Point mutations in a minibinder against a VapC family toxin

The target is a VapC family toxin from a type II toxin-antitoxin system of Pseudomonadaceae, and the binder has 69 residues. All structures and outcomes here are computed predictions, with no experimental check.

Target sequence: MILLDTHILIWAATDDPRLTPKARQMIESALDNGQPVHFSAISLAEVAIKASLAKKSLGVEPDDLRRASLEGGLRELPFVGAHAVALRALPLHEDHKDPHDRMLVAQAQVEGLQLVTADAKLERYGSAVLYLKSR

Starting binder: QSPSSRFLDPAVALGILVNLRLLAEGNYSPEEEEAIERNLRRLQRKYPRRQRIANGEIPDDEEEDDDDQ

The two are predicted to dock like this:
């Protein structure tokens, strides 16, 4: 019943210490209890796009991330028209956040999931967001 | 054996590959390279030699006279 944002996903998939032990345990407990843990095609797109922009690389190839996520028991959430339509209804904010983050929030709202993120700014989108402080 | 959580062994293996790729690119400051190397050493300690061989990170040839000196 959760959707991982792009950084949480990468940190989990690479055993990165920026994912706190508490956050890792929450994800692993959900998987062990048979609760769905999702990752988004939007996160794969973000990884792919940023790999093309050398100074903004996330350090992982999208096909490796997808394979590791599926092998780790995560479910892939496609981005569909209902998510795109919902994106239009998200509140506007002065800082005009990263489009990938807004698309992830829209997916979480439409699918009734909680978006797990280390970005405190996303808490403004309400109960669809679960903020986990990083290191 | 390996009664681990679903993510741990695959995540360590991918983490090793990612950090090796970053070092190979050589596009980082000395401070950043040190951080990458530190994380790589941490991951390699978690990831036994046999698993590294299976992932193609070191040769699976005989142990004698390999270049893992």
């Amino acid at each position: 019943m959760i959707l991982l944002d792009t950084h949480i996903l990468i940190w989990a998939a690479t055993d990165d210490p920026r994912l706190t032990p508490k956050a890792r345990q929450m994800i692993e407990s959900a998987l062990d209890n048979g609760q769905p843990v999702h990752f988004s095609a939007i996160s794969l797109a973000e990884v792919a796009i940023k790999a093309s922009l050398a100074k903004k690389s996330l350090g992982v190839e999208p096909d490796d991330l997808r394979r590791a996520s599926l092998e780790g028991g995560l479910r892939e959430l496609p981005f569909v028209g209902a998510h795109a339509v919902a994106l239009r209804a998200l509140p506007l904010h002065e800082d005009h956040k990263d489009p990938h983050d807004r698309m992830l929030v829209a997916q979480a709202q439409v699918e009734g999931l909680q978006l797990v993120t280390a970005d405190a700014k996303l808490e403004r989108y309400g109960s669809a967001v679960l903020y986990l402080k990083s290191r | 054996q390996s009664p681990s959580s679903r993510f741990l062994d695959p995540a360590v293996a991918l983490g090793i590959l990612v950090n090796l790729r970053l070092l190979a690119e050589g596009n980082y400051s000395p401070e950043e390279e040190e951080a990458i190397e530190r994380n790589l050493r941490r991951l390699q300690r978690k990831y036994p030699r046999r698993q590294r061989i299976a992932n193609g990170e070191i040769p699976d040839d005989e142990e004698e006279d390999d270049d893992d000196q």

The starting design lays its first helix across the target. Binder Phe7 rests against target Gly72 and Leu74, binder Ala11 against target Ala13, Thr14 and Asp15, and binder Val12 against that same aspartate. Further along, binder Leu14 meets target Ala13, Thr14, Val60, Asp64 and Ala68, binder Val18 meets target Gly59 and Val60, and binder Arg21 pairs with target Asp64. From the second helix, Arg42, Leu43 and Lys46 converge on the loop residue Asp15 of the target. Each candidate is one binder mutation made on the running best and compared with it.

1. Pro48→Ala changes a second-helix residue that has no lasting contact with the target. The candidate ranks better and becomes the running best. Ala48 stays clear of the target too, while binder Ser4 gains a backbone hydrogen bond to target Asp32 and binder Leu14 loses touch with target Asp64. Proline lacks the backbone NH used in helical hydrogen bonding, so alanine may help indirectly by steadying the helix.

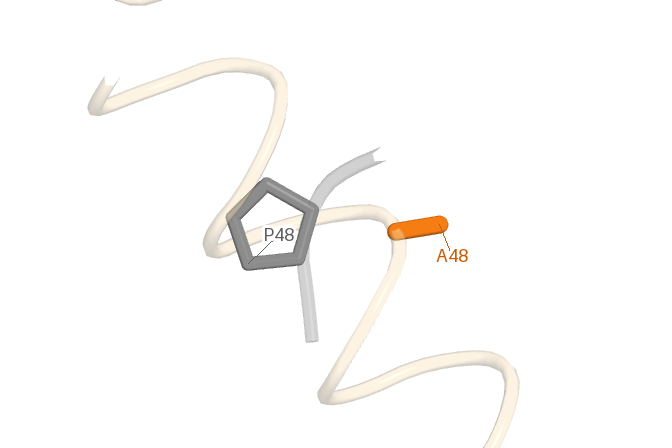
Pro48→Ala has no target residue near enough to draw; in all close-ups the old side chain is gray, the new one orange and target residues blue. Dashes in these pictures mark polar contacts in a single prediction; the description keeps to bonds found in a majority of the models.

2. Tyr28→His alters a binder loop residue that only grazes target Ser57. Computed binding stays about level, and the running best stands. His28 lies against target Lys56, and salt bridges appear from binder Glu32 to target Lys56 and from binder Arg6 to target Asp32. These additions bring no clear benefit, perhaps because exposed charges are already well satisfied by water.

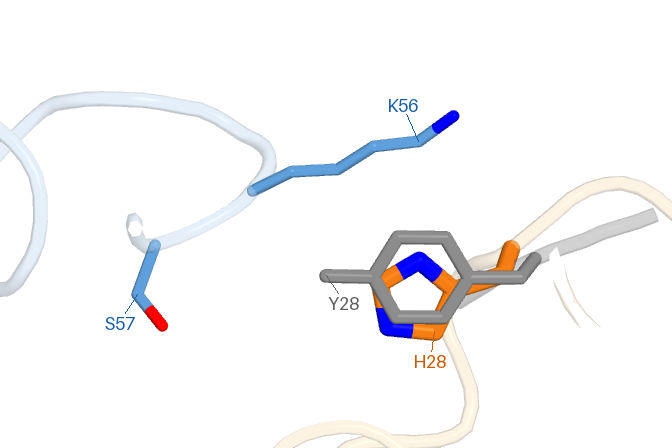
Tyr28→His with target Lys56 and Ser57.

3. Glu62→Asp shortens a side chain in the binder's acidic tail, which does not engage the target at this position. The mutation is predicted to be tolerated, without a gain, and is not kept. Asp62 is equally detached, and keeping the same charge away from the interface presumably changes little.

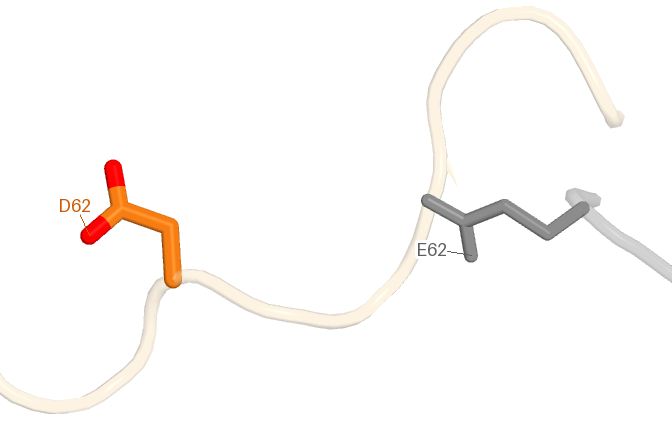
Glu62→Asp, with the old binder laid onto the new pose and no target residue near enough to draw.

4. Arg42→Glu reverses the charge of a second-helix residue that forms a salt bridge with target Asp15 and hydrogen-bonds to its backbone. The result is a large predicted loss. The binder can no longer be placed reliably, so no new contacts can be read. Glutamate can reproduce neither interaction and is probably repelled by target Asp15 and the neighbouring Asp16.

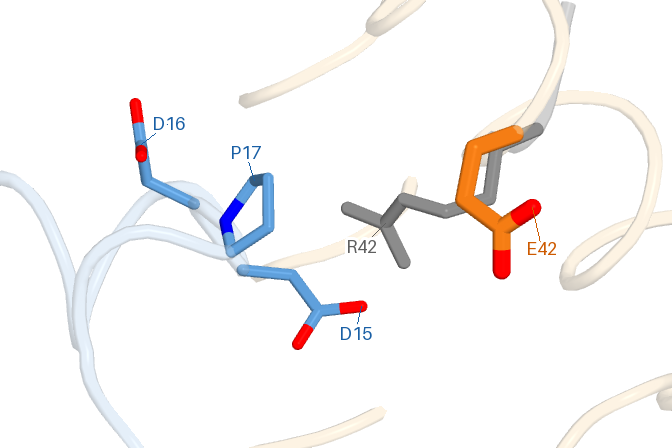
Arg42→Glu with target Asp15, Asp16 and Pro17.

5. Leu14→Asn puts a polar amide in the first helix, where leucine contacts target Ala13, Thr14 and Val60. Computed binding goes down sharply, and no dependable bound arrangement emerges. This patch is largely nonpolar, so asparagine likely gives up hydrophobic contact while finding few partners for its amide.

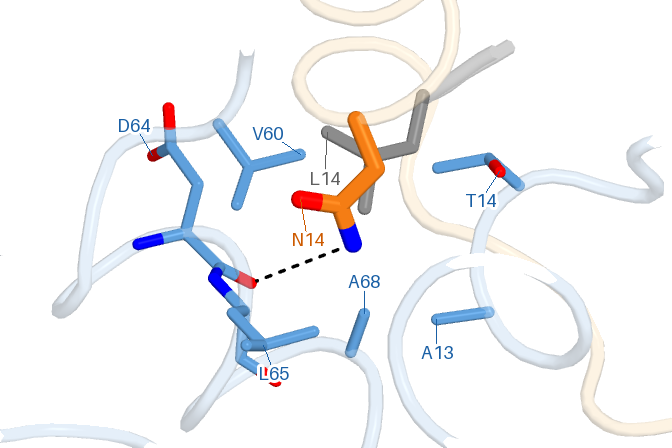
Leu14→Asn with target Ala13, Thr14, Val60, Asp64, Leu65 and Ala68.

6. Leu22→Asp replaces a residue late in the first helix that rests against target Gly59. This is predicted to be severely damaging, and the binder's placement becomes uncertain. One small contact hardly explains so large an effect. Aspartate is a poor helix former and costly to bury, so it may also disturb the binder's own fold.

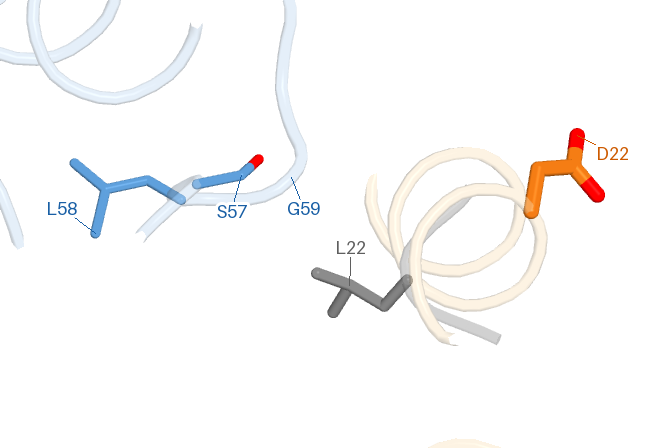
Leu22→Asp, laid onto the earlier design's pose, with target Ser57, Leu58 and Gly59.

7. Lys46→Arg keeps the positive charge of a second-helix residue that pairs with target Asp15. The candidate ranks worse and is set aside. Arg46 still makes the salt bridge, but binder Ser4 loses its backbone hydrogen bond to target Asp32, and binder Phe7 parts from target Leu31 and Leu74. Fitting the broader guanidinium group may nudge the binder enough to loosen the start of its first helix.

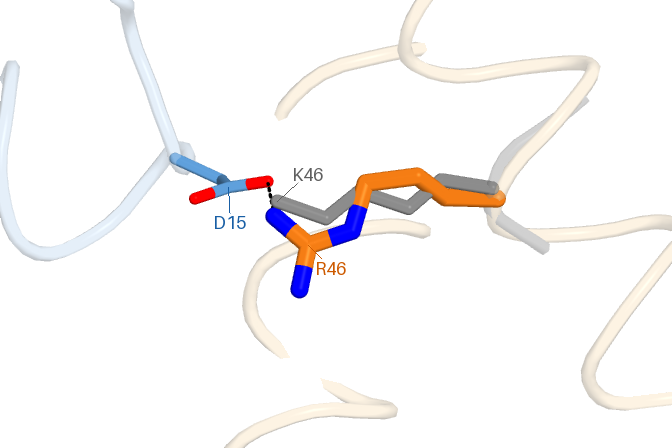
Lys46→Arg with target Asp15.

8. Pro10→Ala changes a first-helix residue with no persistent target contact. The mutation is predicted to boost binding greatly, and the running best now carries Pro48→Ala + Pro10→Ala. Ala10 only brushes target Ala13, Ala68 and Gly72. Elsewhere, binder Pro3 reaches target Asp32, binder Leu8 reaches target Asp15 and binder Leu14 reaches target Leu65. Binder Leu22 and Glu25 let go of target Gly59 and Ser57 respectively, so those contacts appear dispensable. Removing the proline probably lets the main binding helix take a more regular shape and seat better.

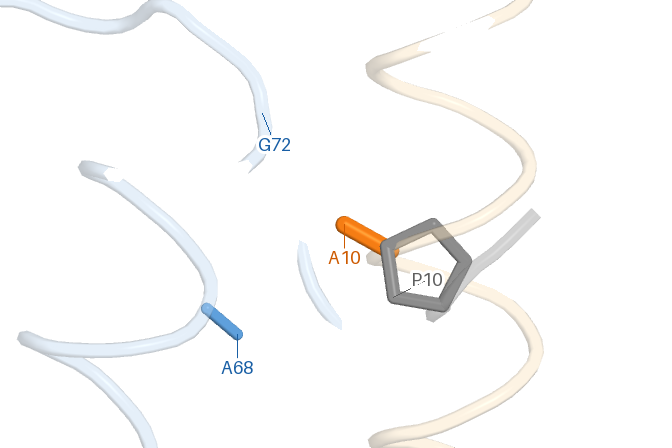
Pro10→Ala with target Ala68 and Gly72.

9. Phe7→Val shrinks a first-helix side chain that now spans target Ala12, Leu31, Gly72 and Leu74. Computed binding goes down. Val7 keeps target Leu31 and Gly72 but no longer reaches Ala12 or Leu74. The contacts of binder Pro3 with target Asp32 and binder Leu14 with target Leu65 also go, although binder Asn39 picks up target Pro17. Valine seems too short to fill this hydrophobic site, and Phe7 stays.

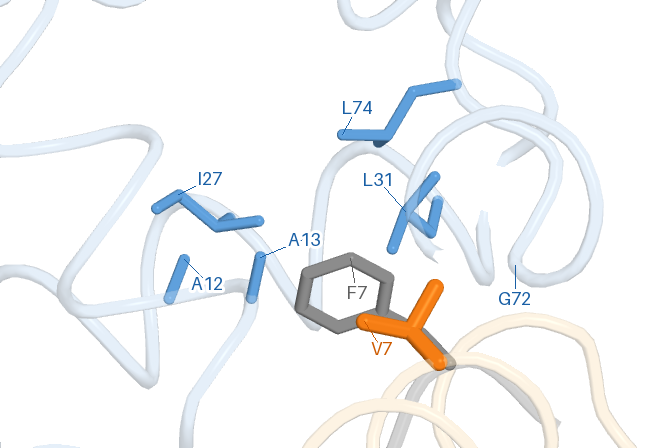
Phe7→Val with target Ala12, Ala13, Ile27, Leu31, Gly72 and Leu74.

10. Leu14→Phe introduces an aromatic ring where leucine now touches target Ala13, Thr14, Val60, Asp64, Leu65 and Ala68. Predicted binding is essentially unchanged, so leucine is retained. Phe14 covers the same target residues. Taken with the asparagine result, this suggests that the site needs a sizeable hydrophobic group but is flexible about its shape.

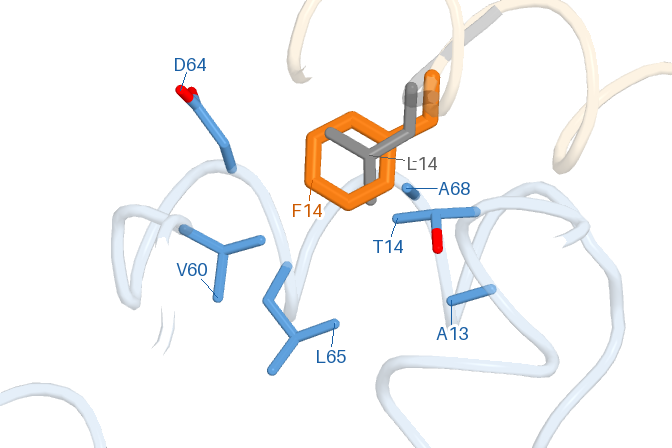
Leu14→Phe with target Ala13, Thr14, Val60, Asp64, Leu65 and Ala68.

11. Ala11→Tyr enlarges a first-helix residue whose methyl group sits against target Ala13, Thr14 and Asp15. It ranks far worse. Tyr11 lies against target Ala12, Ala13, Ala68 and Ser69, hydrogen-bonding to the serine, and the binder shifts position. Binder Arg6 and Ala10 come against target Glu71, binder Phe7 trades target Ala12 and Gly72 for Ile27, and binder Leu8 leaves target Asp15. The ring apparently finds room only by displacing the helix.

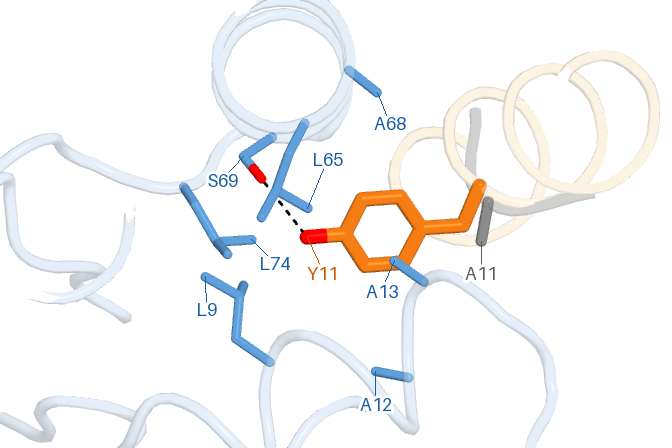
Ala11→Tyr with target Leu9, Ala12, Ala13, Leu65, Ala68, Ser69 and Leu74.

12. Leu43→Arg adds a positive charge in the second helix, where leucine leans on target Asp15. A predicted loss follows. Arg43 hydrogen-bonds to the backbone of target Thr14 and Asp15 but forms no salt bridge. Meanwhile binder Leu8 loses target Asp15, and binder Arg42 loses target Pro17. With binder Arg42 and Lys46 already serving the aspartate, another cation may simply crowd a spot that leucine fits well.

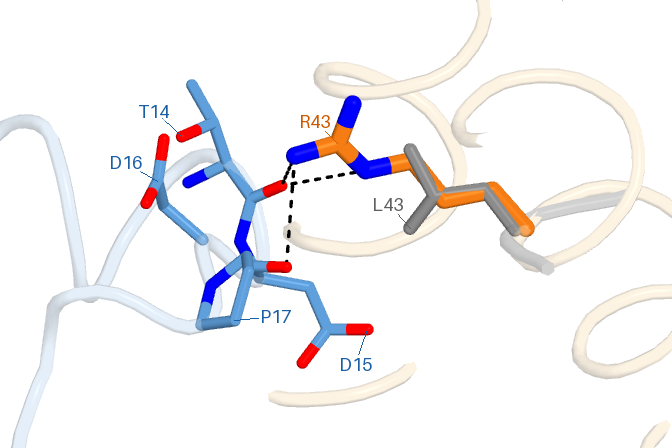
Leu43→Arg with target Thr14, Asp15, Asp16 and Pro17.

13. Arg6→His swaps a residue early in the first helix that hydrogen-bonds to the backbone of target Glu71. The candidate ranks about the same, and the running best is unchanged. His6 preserves that bond and also touches target Gly72. A hydrogen-bond donor seems to be enough here, without arginine's length or full charge.

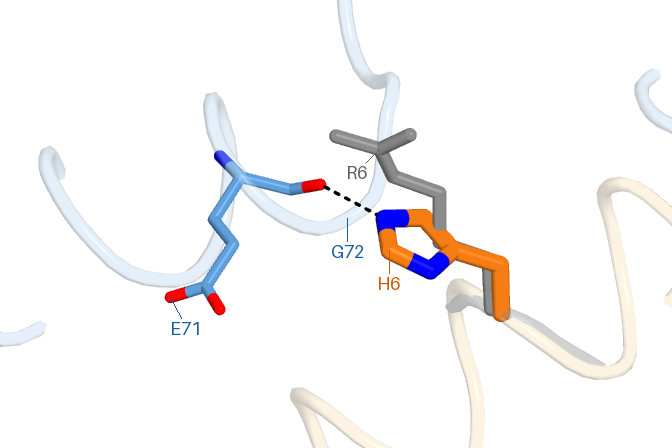
Arg6→His with target Glu71 and Gly72.

14. Ala11→His places an imidazole ring where alanine meets target Ala13, Thr14 and Asp15. The mutation is predicted to diminish binding substantially. His11 contacts target Ala12, Ala13 and Ala68, with hydrogen bonds to the backbone of Ala12 and Ala68. Binder Phe7 gains target Ile27, and binder Tyr28 and Glu32 engage target Lys56, but binder Leu8 and Leu14 lose target Asp15 and Leu65 respectively. As with tyrosine, the new bonds do not seem to repay the cost of extra bulk.

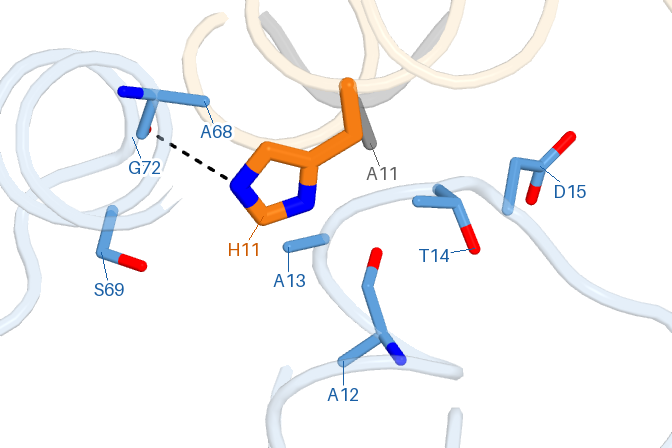
Ala11→His with target Ala12, Ala13, Thr14, Asp15, Ala68, Ser69 and Gly72.

15. Ala11→Glu tries a flexible, acidic side chain in the same position beside target Ala13, Thr14 and Asp15. The predicted loss is large. Glu11 touches target Ala12, Ala13 and Asp15 and forms a salt bridge with target Arg24, but its charge sits close to that of Asp15. Binder Phe7 gains target Ala13, while binder Leu8 and Val12 both come off the aspartate. Every larger residue tried here fares badly, so lack of room is the likely common cause, with repulsion adding to it in this case.

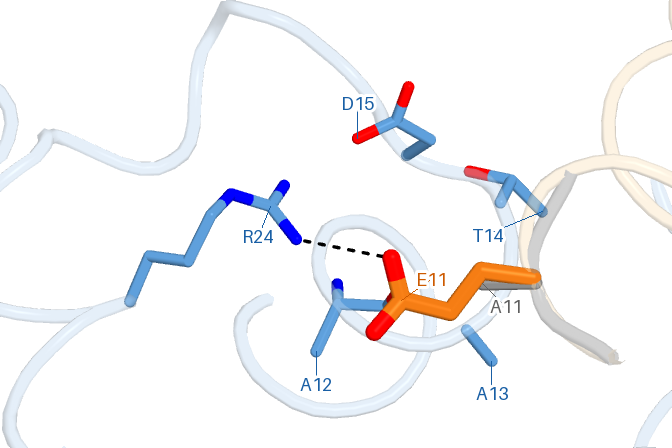
Ala11→Glu with target Ala12, Ala13, Thr14, Asp15 and Arg24.

16. Ser4→Asp charges a residue near the start of the first helix that touches target Glu28 and hydrogen-bonds to target Asp32 through both backbone and side chain. Computed binding goes down, and serine stays. Asp4 keeps the backbone bond and the Glu28 contact, but loses the side-chain bond and brings its negative charge near both target acids. Binder Pro3 and Leu8 also lose target Asp32 and Asp15 respectively. Replacing a hydroxyl donor with a repelling carboxylate is the probable cause.

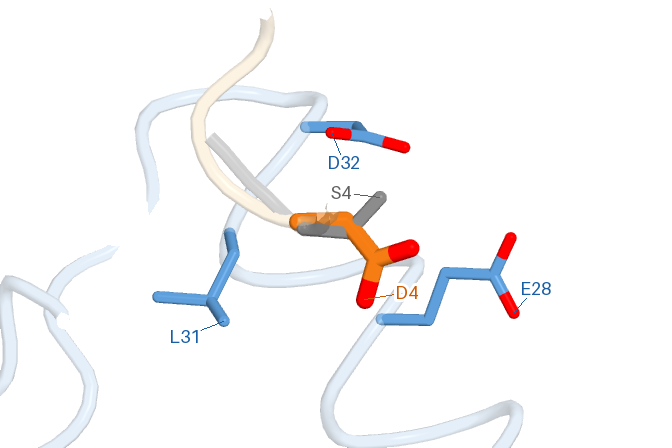
Ser4→Asp with target Glu28, Leu31 and Asp32.

The best design overall is candidate 8, carrying Pro48→Ala + Pro10→Ala. It ranks far better than the start, and its interface is modelled with confidence.

Final binder: QSPSSRFLDAAVALGILVNLRLLAEGNYSPEEEEAIERNLRRLQRKYARRQRIANGEIPDDEEEDDDDQ

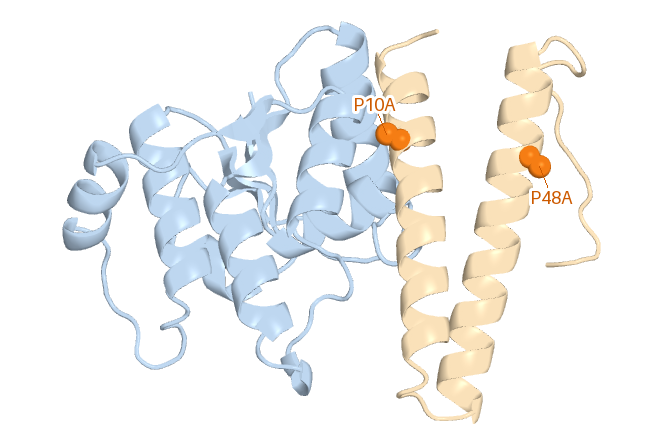
The whole final complex, with the target pale blue, the binder pale orange and the side chains that differ from the start as orange spheres.

Against this target, the predictions favor a well-formed first helix with a nonpolar face. Binder position 7 needs a large hydrophobic side chain such as phenylalanine to reach target Ala12, Leu31, Gly72 and Leu74. Position 14 accepts leucine or phenylalanine on the patch around target Val60 and Ala68, but not asparagine. Between them, position 11 should stay as small as alanine, even when a larger residue offers a hydrogen bond or salt bridge.

The other predicted anchor is target Asp15, paired with binder Arg42 and Lys46 and surrounded by binder Leu8, Val12 and Leu43. Arginine is disfavored at 43 and 46. Near the start of the first helix, serine at 4 suits target Asp32, and either arginine or histidine at 6 bonds to the backbone of target Glu71. Binder positions 28 and 62 tolerate the swaps tried.

The predictions argue against acidic side chains at binder positions 4, 11 and 42, which face target acids, and against aspartate in place of Leu22. They also favor alanine over proline at helical positions 10 and 48, where the benefit seems to come from the binder's shape more than from direct contact.